# Substitutions in a minibinder against a TIGR02646 family protein

The target was a TIGR02646 family protein from unclassified Candidatus Kentron.

Target sequence: MDENEYRSLYHAVNPFACPFEKAVLARHCGCEHLRYIHIAEREGAGCKGPLARETCLEFLDLLRRNARFALRLVDTSTAPLPHAREIKAQVGGLRGLARALRAADRAATLTMPDTMAPEDQSPGNVIENVHALLRDAMEAYGDMNALPYGEIVKEITRFEGRSRRGRKGKSGHRGAR

Starting binder: SEEKKKFILRERLLQIYFVLEEEGLLKFDEEKLEKEIEKIDDIDEIVEEMRELISFIPSERLREMFKEMIEKVEKM

Predicted starting complex, target first:
């Protein structure tokens, strides 16, 4: 199947693609609404909850808007890596939100260890259910615009993924978009 | 091309079921439903079931979107 045929079929089959598809396919997150689709030998991420998907779209749009300057500083406009930038926004954004929720929960219990655990950004820190994460965030903050984007953006810029030497393209971080 | 149309339409039919379940209008076992949908071998039968179920979707936007998707596949 050539690339044009693939893209046409993909859009016909998956109009409700997961907004965090790059993070999902890279195995950095999952979701209770996740449905993998297979076209030829390629894998895509579909959403079983088109209504719930609107929340994910809104969050991702806000992540991109809030991270614009940080992502541009990394990119310096000499050889842009749109795929790598999108991965940072998706994975770093979800990790940043999860970290903010953990910190808020810890503060609410009045048990306040040091906030000095910035090293838990290993790939093993998988976000298992994006839908649940966003639900918990709305309960804690009340509004999508009230999320702590200042802290979340720090995780976006911090996330680089541990690259294998000389083999960055082998990570399989491709979406069909 | 007939098999390609059936593949697309079966996935679309399943997505209509997902919308109806999300709206709380029905419940189903996804794996069992997929097997039942695979038994429908006639494109016209798939489309007829899709149109019937689309009428129960509360969102006018989603109803129109699914109707357009059917038309696009029929013209392939």
């Amino acid at each position: 199947m050539d690339e044009n045929e693939y893209r046409s079929l993909y859009h016909a089959v998956n109009p409700f693609a997961c907004p965090f598809e790059k993070a999902v396919l890279a195995r950095h997150c999952g979701c209770e609404h996740l449905r993998y689709i297979h076209i030829a030998e390629r894998e895509g991420a579909g959403c079983k909850g088109p209504l719930a998907r609107e929340t994910c779209l809104e969050f991702l749009d806000l992540l991109r808007r809030n991270a614009r300057f940080a992502l541009r500083l990394v990119d310096t406009s000499t050889a842009p890596l749109p795929h790598a930038r999108e991965i940072k926004a998706q994975v770093g954004g979800l990790r940043g939100l999860a970290r903010a929720l953990r910190a808020a929960d810890r503060a609410a219990t009045l048990t306040m260890p040091d906030t000095m655990a910035p090293e838990d950004q290993s790939p093993g820190n998988v976000i298992e259910n994006v839908h649940a994460l966003l639900r918990d965030a709305m309960e804690a903050y009340g509004d999508m615009n009230a999320l702590p984007y200042g802290e979340i953006v720090k995780e976006i810029t911090r996330f680089e993924g541990r690259s294998r030497r000389g083999r960055k393209g082998k990570s399989g971080h491709r979406g069909a978009r | 091309s007939e098999e390609k149309k059936k593949f697309i339409l079966r996935e679309r039919l399943l997505q209509i079921y997902f919308v109806l379940e999300e709206e709380g209008l029905l419940k189903f076992d996804e794996e069992k439903l997929e097997k039942e949908i695979e038994k429908i071998d006639d494109i016209d039968e798939i489309v007829e079931e899709m149109r019937e179920l689309i009428s129960f979707i509360p969102s006018e936007r989603l109803r129109e979107m699914f109707k357009e998707m059917i038309e696009k596949v029929e013209k392939m």

All structures and binding outcomes here are predictions from modelling, not measurements.

Trial 1. The E34K variant was built from the starting design and was predicted to be the weaker binder. In helix 2 of the binder, E34 had formed a salt bridge with target R35. Lysine put a positive charge beside that arginine, probably turning attraction into repulsion. Binder K4 also lost its packing against target L9. The starting sequence remained the working design.

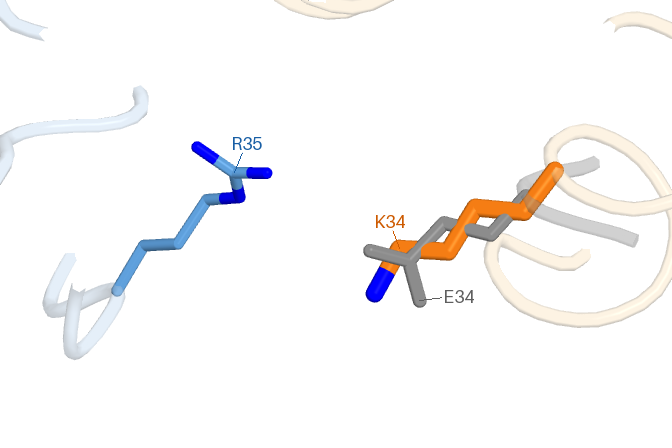
E34K beside target R35, with the old side chain in gray, the new one in orange and the target residue in blue. Throughout, dashed lines are the polar contacts of just the one model drawn; some don't hold up in repeat predictions, and the text doesn't count them.

Trial 2. E11P+V19K, both in binder helix 1, was predicted to strongly disfavor binding. E11 had rested against target V13 and paired with target R35, while V19 had lain against target P50. The variant could not be placed reliably on the target, so its contacts were unknown. Proline removes the charge and tends to disrupt helices, and lysine may suit a nonpolar neighbor poorly, so either could have contributed. Neither was kept.

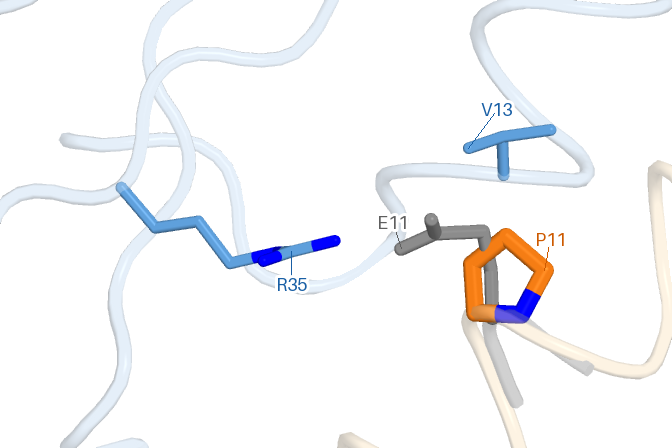
E11P with target V13 and R35, the variant laid onto the earlier design's pose.

Trial 3. With V19A+S55E, the predicted affinity for the target rose. Binder V19 had packed against target P50, whereas A19 only grazed it, and binder L62 now met that proline. The smaller side chain may have let helix 4 settle against the target. Binder position 55, in helix 3, made no lasting contact as serine or glutamate, but its share of the gain could not be separated. The pair was carried forward in the working design.

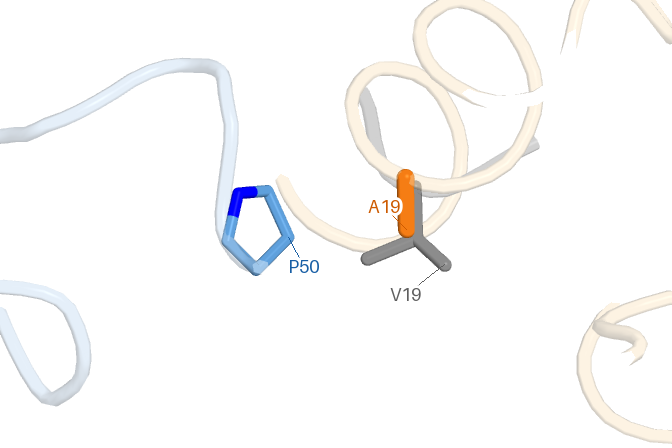
V19A next to target P50.

Trial 4. The E11Q+E74M variant was expected to bind less tightly than the working design. Binder Q11 still lay against target V13 but, being neutral, could not keep the salt bridge to target R35. Position 74, in binder helix 4, had no stable contact with the target before or after. The lost charge pair was the likelier cause, although the substitutions were not tested apart. Both were dropped.

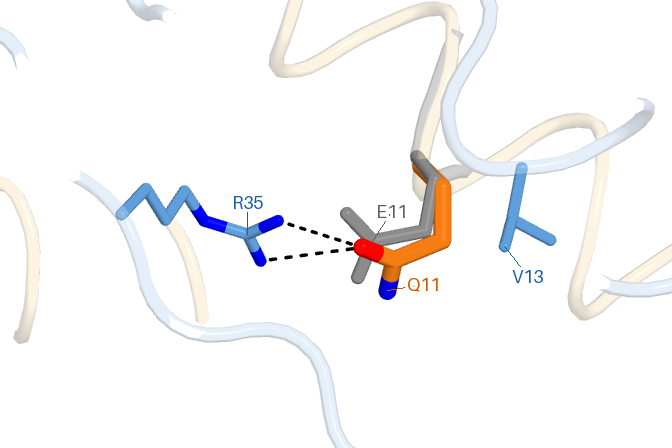
E11Q with target V13 and R35.

Trial 5. Next to the working design, the F18Y+R61N variant was predicted to bind worse. In binder helix 1, Y18 lay against target R35 and K48, as F18 had. In helix 4, R61 had formed a salt bridge with target E54, and the shorter, neutral asparagine found no regular partner. Binder E30 also lost its bridge to target R35, and binder L62 came away from target L51. These losses could explain the result but could not be assigned to one substitution, and neither was kept.

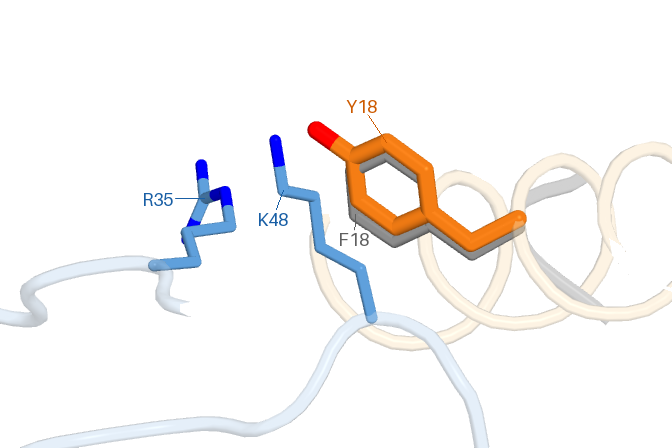
F18Y with target R35 and K48.

Trial 6. The Q15M+E22F variant, built from the working design, was modelled as much the weaker binder. Both helix 1 residues had made hydrogen bonds to the target backbone, Q15 at V13 and E22 at L51 and A52. Q15 had also touched target P15, and E22 the target stretch from G49 to L51. No dependable bound arrangement emerged for the variant, possibly because the two nonpolar side chains could not replace those hydrogen bonds. It was set aside.

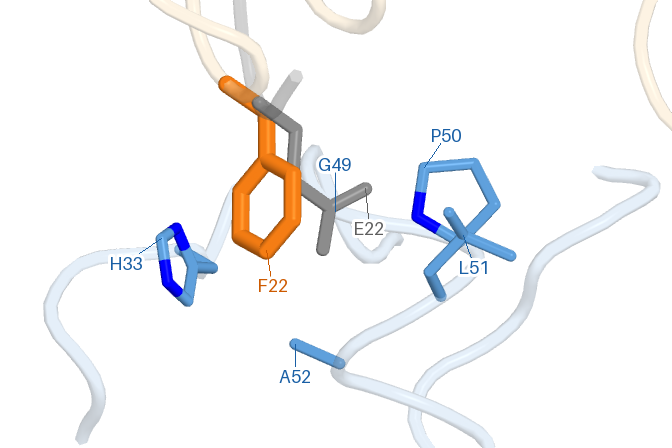
E22F with target H33, G49, P50, L51 and A52.

Trial 7. F18E, in binder helix 1, was computed to disfavor binding heavily. The phenyl ring had rested on target R35 and K48. Glutamate might seem a natural partner for two basic residues, yet the model gave no trustworthy complex. Arginine and lysine have long hydrocarbon stems, and this position probably depended on a broad ring covering them. F18 was retained.

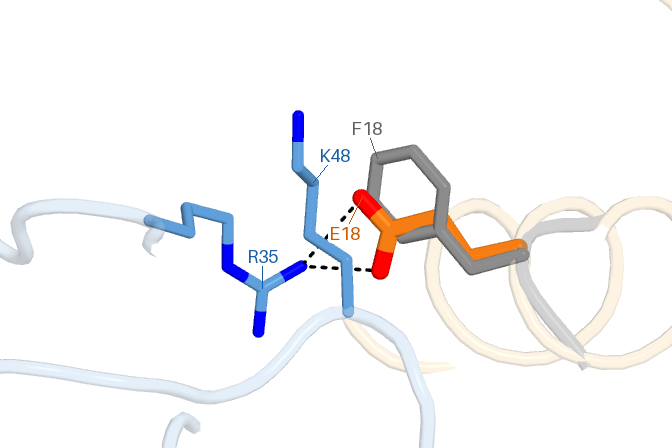
F18E with target R35 and K48.

Trial 8. With M69L, the modelled affinity increased. In binder helix 4, methionine and leucine both packed against P15 and F16 of a target loop, so the contacts alone did not explain the gain. Leucine is branched and less flexible, and may have fitted the two rings better or given up less freedom on binding. M69L joined V19A+S55E in the working design.

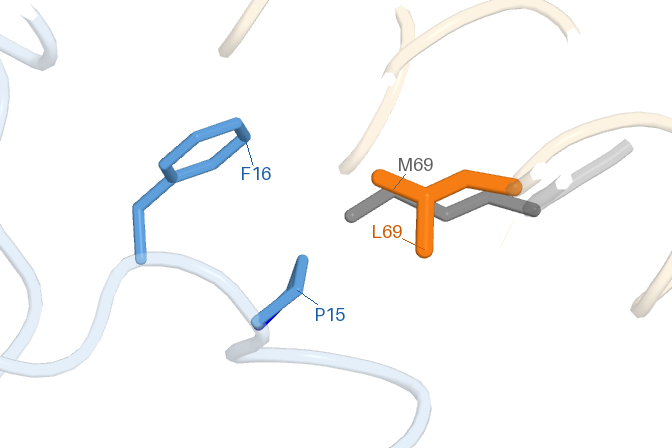
M69L with target P15 and F16.

Trial 9. The F66L+L69W variant was expected to bind far less tightly than the working design. In binder helix 4, L66 kept the contact that F66 had made with target F16. W69, however, left target P15 and F16 and only brushed target A12. Binder I8 gained a contact with target V13, while binder E23 lost target L51. Tryptophan was perhaps too bulky for the space leucine had filled, though F66L may have added to the cost. Both were discarded.

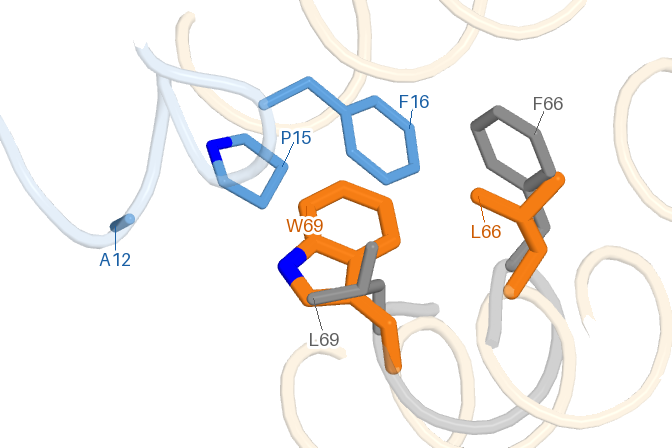
F66L+L69W with target A12, P15 and F16.

Trial 10. Compared with the working design, the K4I+E11Q variant was predicted to bind worse. Near the start of binder helix 1, a marginal contact between K4 and target E5 gave way to an equally faint one between I4 and target L9. Binder Q11 stayed on target V13 and made a hydrogen bond to target R35 in place of the salt bridge. Together with trial 4, this suggested that a neutral amide was a poorer partner for the arginine than a carboxylate. The pair was not kept.

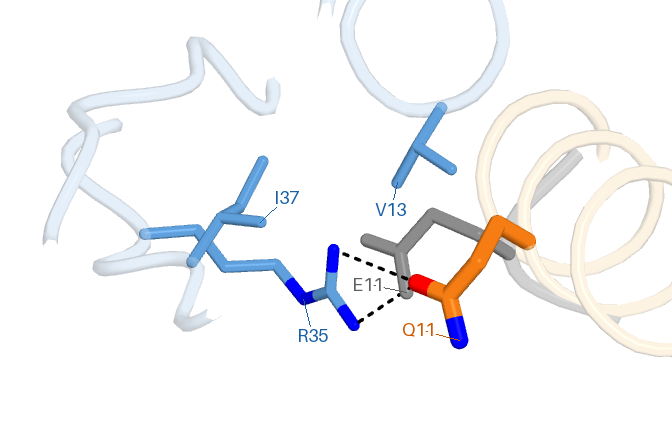
E11Q with target V13, R35 and I37.

Trial 11. The I8G variant was made from the working design and was predicted to be by far the weaker binder. I8, in binder helix 1, had packed against L9 and A12 on a target helix. With glycine, the binder's placement became too uncertain to read contacts from. Removing the side chain probably cost hydrophobic packing, and glycine's flexibility may also have loosened the binder helix. I8 stayed.

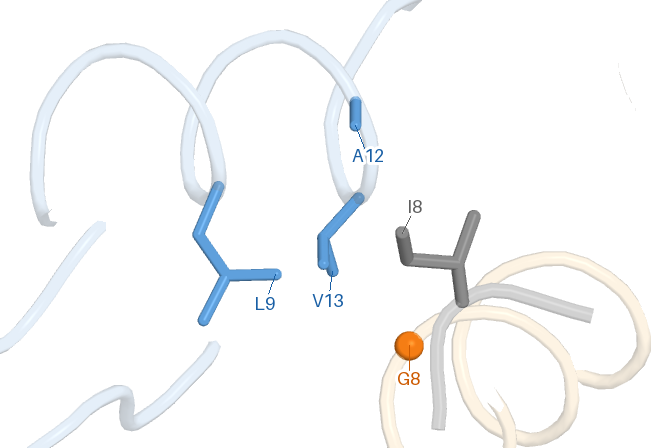
I8G with target L9, A12 and V13, the variant superimposed on the earlier design's pose.

Trial 12. K4I+M50A was predicted to favor binding. As in trial 10, binder position 4 exchanged a glancing contact with target E5 for one with target L9, a reasonable neighbor for isoleucine. Binder position 50, in helix 3, had no persistent target contact in either form. These small changes did not account well for the gain, and an indirect effect of M50A on the binder's own packing remained possible. Both substitutions entered the working design.

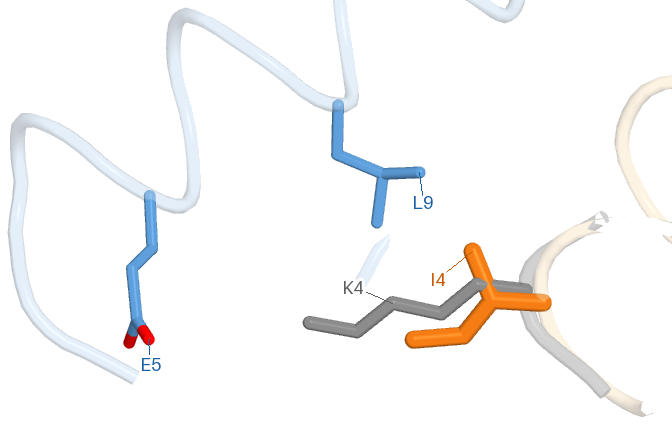
K4I with target E5 and L9.

Trial 13. With E22K, the computed affinity fell. Binder E22 had lain against target G49 and L51 and made hydrogen bonds to the backbone of L51 and A52. Those two residues sit in the first turn of a target helix, where exposed backbone NH groups generally suit a carboxylate. Lysine cannot accept such bonds, which probably explained the loss. It lay against target H33 and G49 instead, and binder E23 lost contact with target L51. E22 was retained.

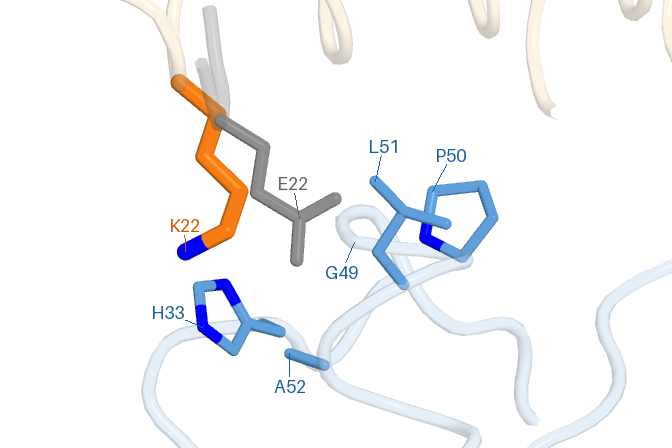
E22K with target H33 and G49 through A52.

Trial 14. The E34K+L69M variant was expected to hold the target less tightly than the working design. Binder K34 again replaced a salt bridge with a like charge near target R35. Binder M69 kept the packing against target P15 and F16, and binder Q15 gained a contact with P15. Trial 1 had favored glutamate at position 34 and trial 8 leucine at position 69, so both substitutions plausibly contributed. Neither was carried forward.

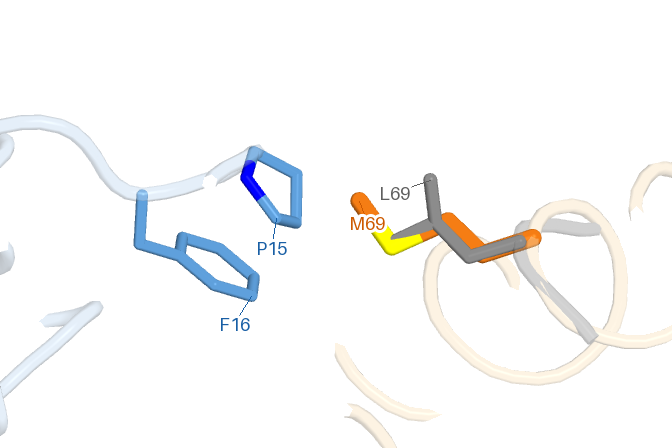
L69M with target P15 and F16.

Trial 15. Beside the working design, the E22F+E34I variant bound worse in the model. Binder F22 rested on target H33, G49 and A52 without the backbone hydrogen bonds of E22, and binder E23 came off target L51. Binder I34 only skimmed target R35, where glutamate had formed a salt bridge. Nonpolar contact apparently did not make up for the lost polar interactions, though the cost at each site was unknown. The working design was unchanged.

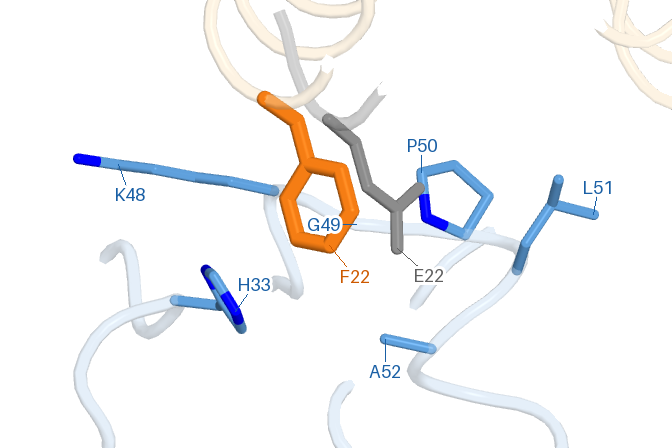
E22F with target H33 and K48 through A52.

Trial 16. The E22F+K39E variant, derived from the working design, was computed to be the weaker binder. Binder F22 again traded the backbone hydrogen bonds for packing against target H33, G49 and A52, and binder E23 again lost target L51. Position 39, in binder helix 2, had no consistent target contact with either charge. This pointed to E22F as the likelier cause, in line with the other replacements of E22. Both substitutions were dropped.

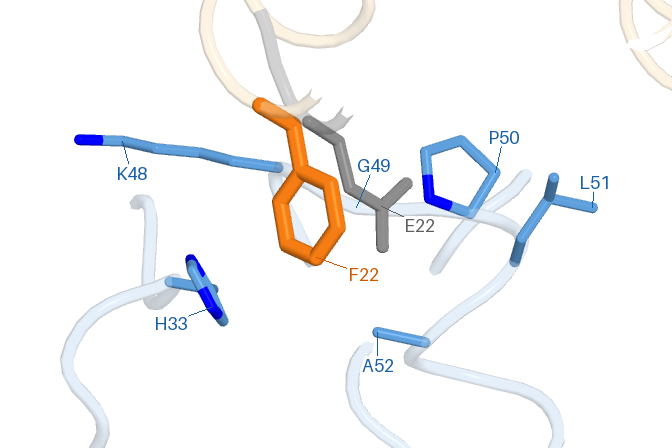
E22F among target H33, K48, G49, P50, L51 and A52.

Trial 17. E11N, in binder helix 1, was predicted to disfavor binding. Asparagine kept the contact with target V13 and made a hydrogen bond to target R35, and binder Q15 picked up target P15, but the salt bridge from position 11 was gone. As a single substitution, it supported the inference from both E11Q variants that the negative charge mattered, although asparagine is also shorter. E11 stayed.

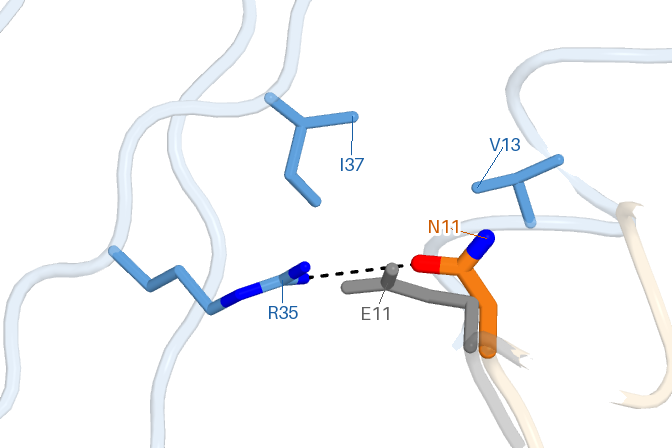
E11N with target V13, R35 and I37.

Trial 18. The I8V variant was expected to bind about as well as the working design. Binder I8 had packed against target L9 and A12, and V8 shifted to target A12 and V13. Unlike glycine, valine kept a branched hydrophobic side chain on the target helix, and the new contact may have offset the lost one. With no predicted gain, it was not adopted.

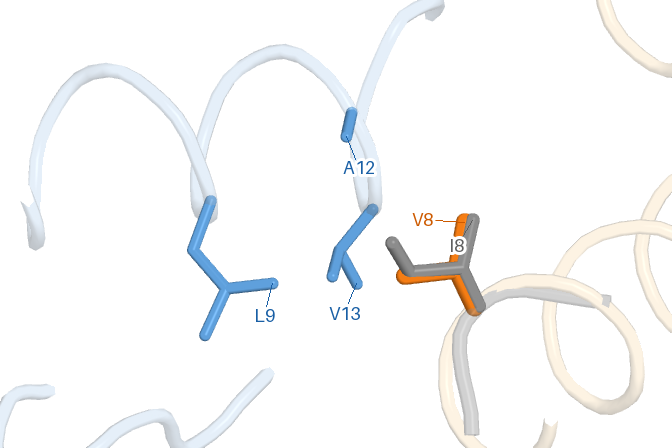
I8V with target L9, A12 and V13.

The best design was the working design from trial 12, carrying K4I+V19A+M50A+S55E+M69L. It was predicted to bind far better than the starting design, and its interface was modelled with confidence.

Final binder: SEEIKKFILRERLLQIYFALEEEGLLKFDEEKLEKEIEKIDDIDEIVEEARELIEFIPSERLREMFKELIEKVEKM

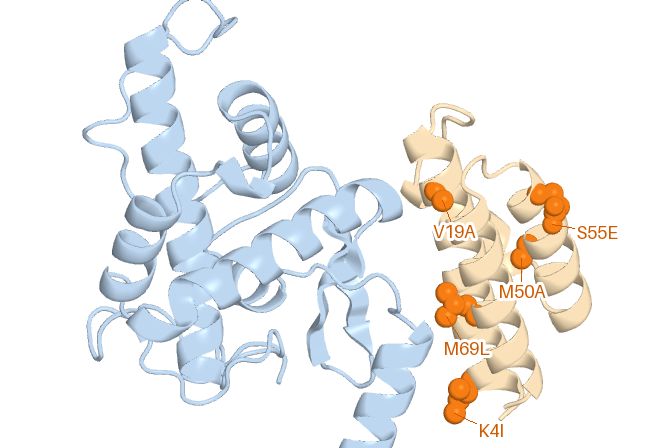
The whole final complex, with the target in pale blue, the binder in pale orange and the side chains that differ from the start as orange spheres.

The predictions favored a binder that surrounded target R35 with glutamates, at positions 11, 30 and 34, and laid the ring of F18 across target R35 and K48. They also favored glutamate at binder position 22, bonded to the target backbone at L51 and A52. Binder Q15 reached the backbone of target V13 and binder R61 paired with target E54, although neither was changed alone.

The nonpolar patches of the target were best served, in the models, by hydrophobic side chains of suitable size. Isoleucine or valine at binder position 8 suited the target helix bearing L9, A12 and V13. Leucine at binder position 69, alongside M65 and F66, suited the target loop at P15 and F16, while binder L62 covered target P50 and L51. Binder A19 and I4 were favored only as members of pairs. The predictions argued against lysine at binder position 34, neutral residues at 11, glutamate at 18, lysine or phenylalanine at 22, glycine at 8, and the combination F66L+L69W.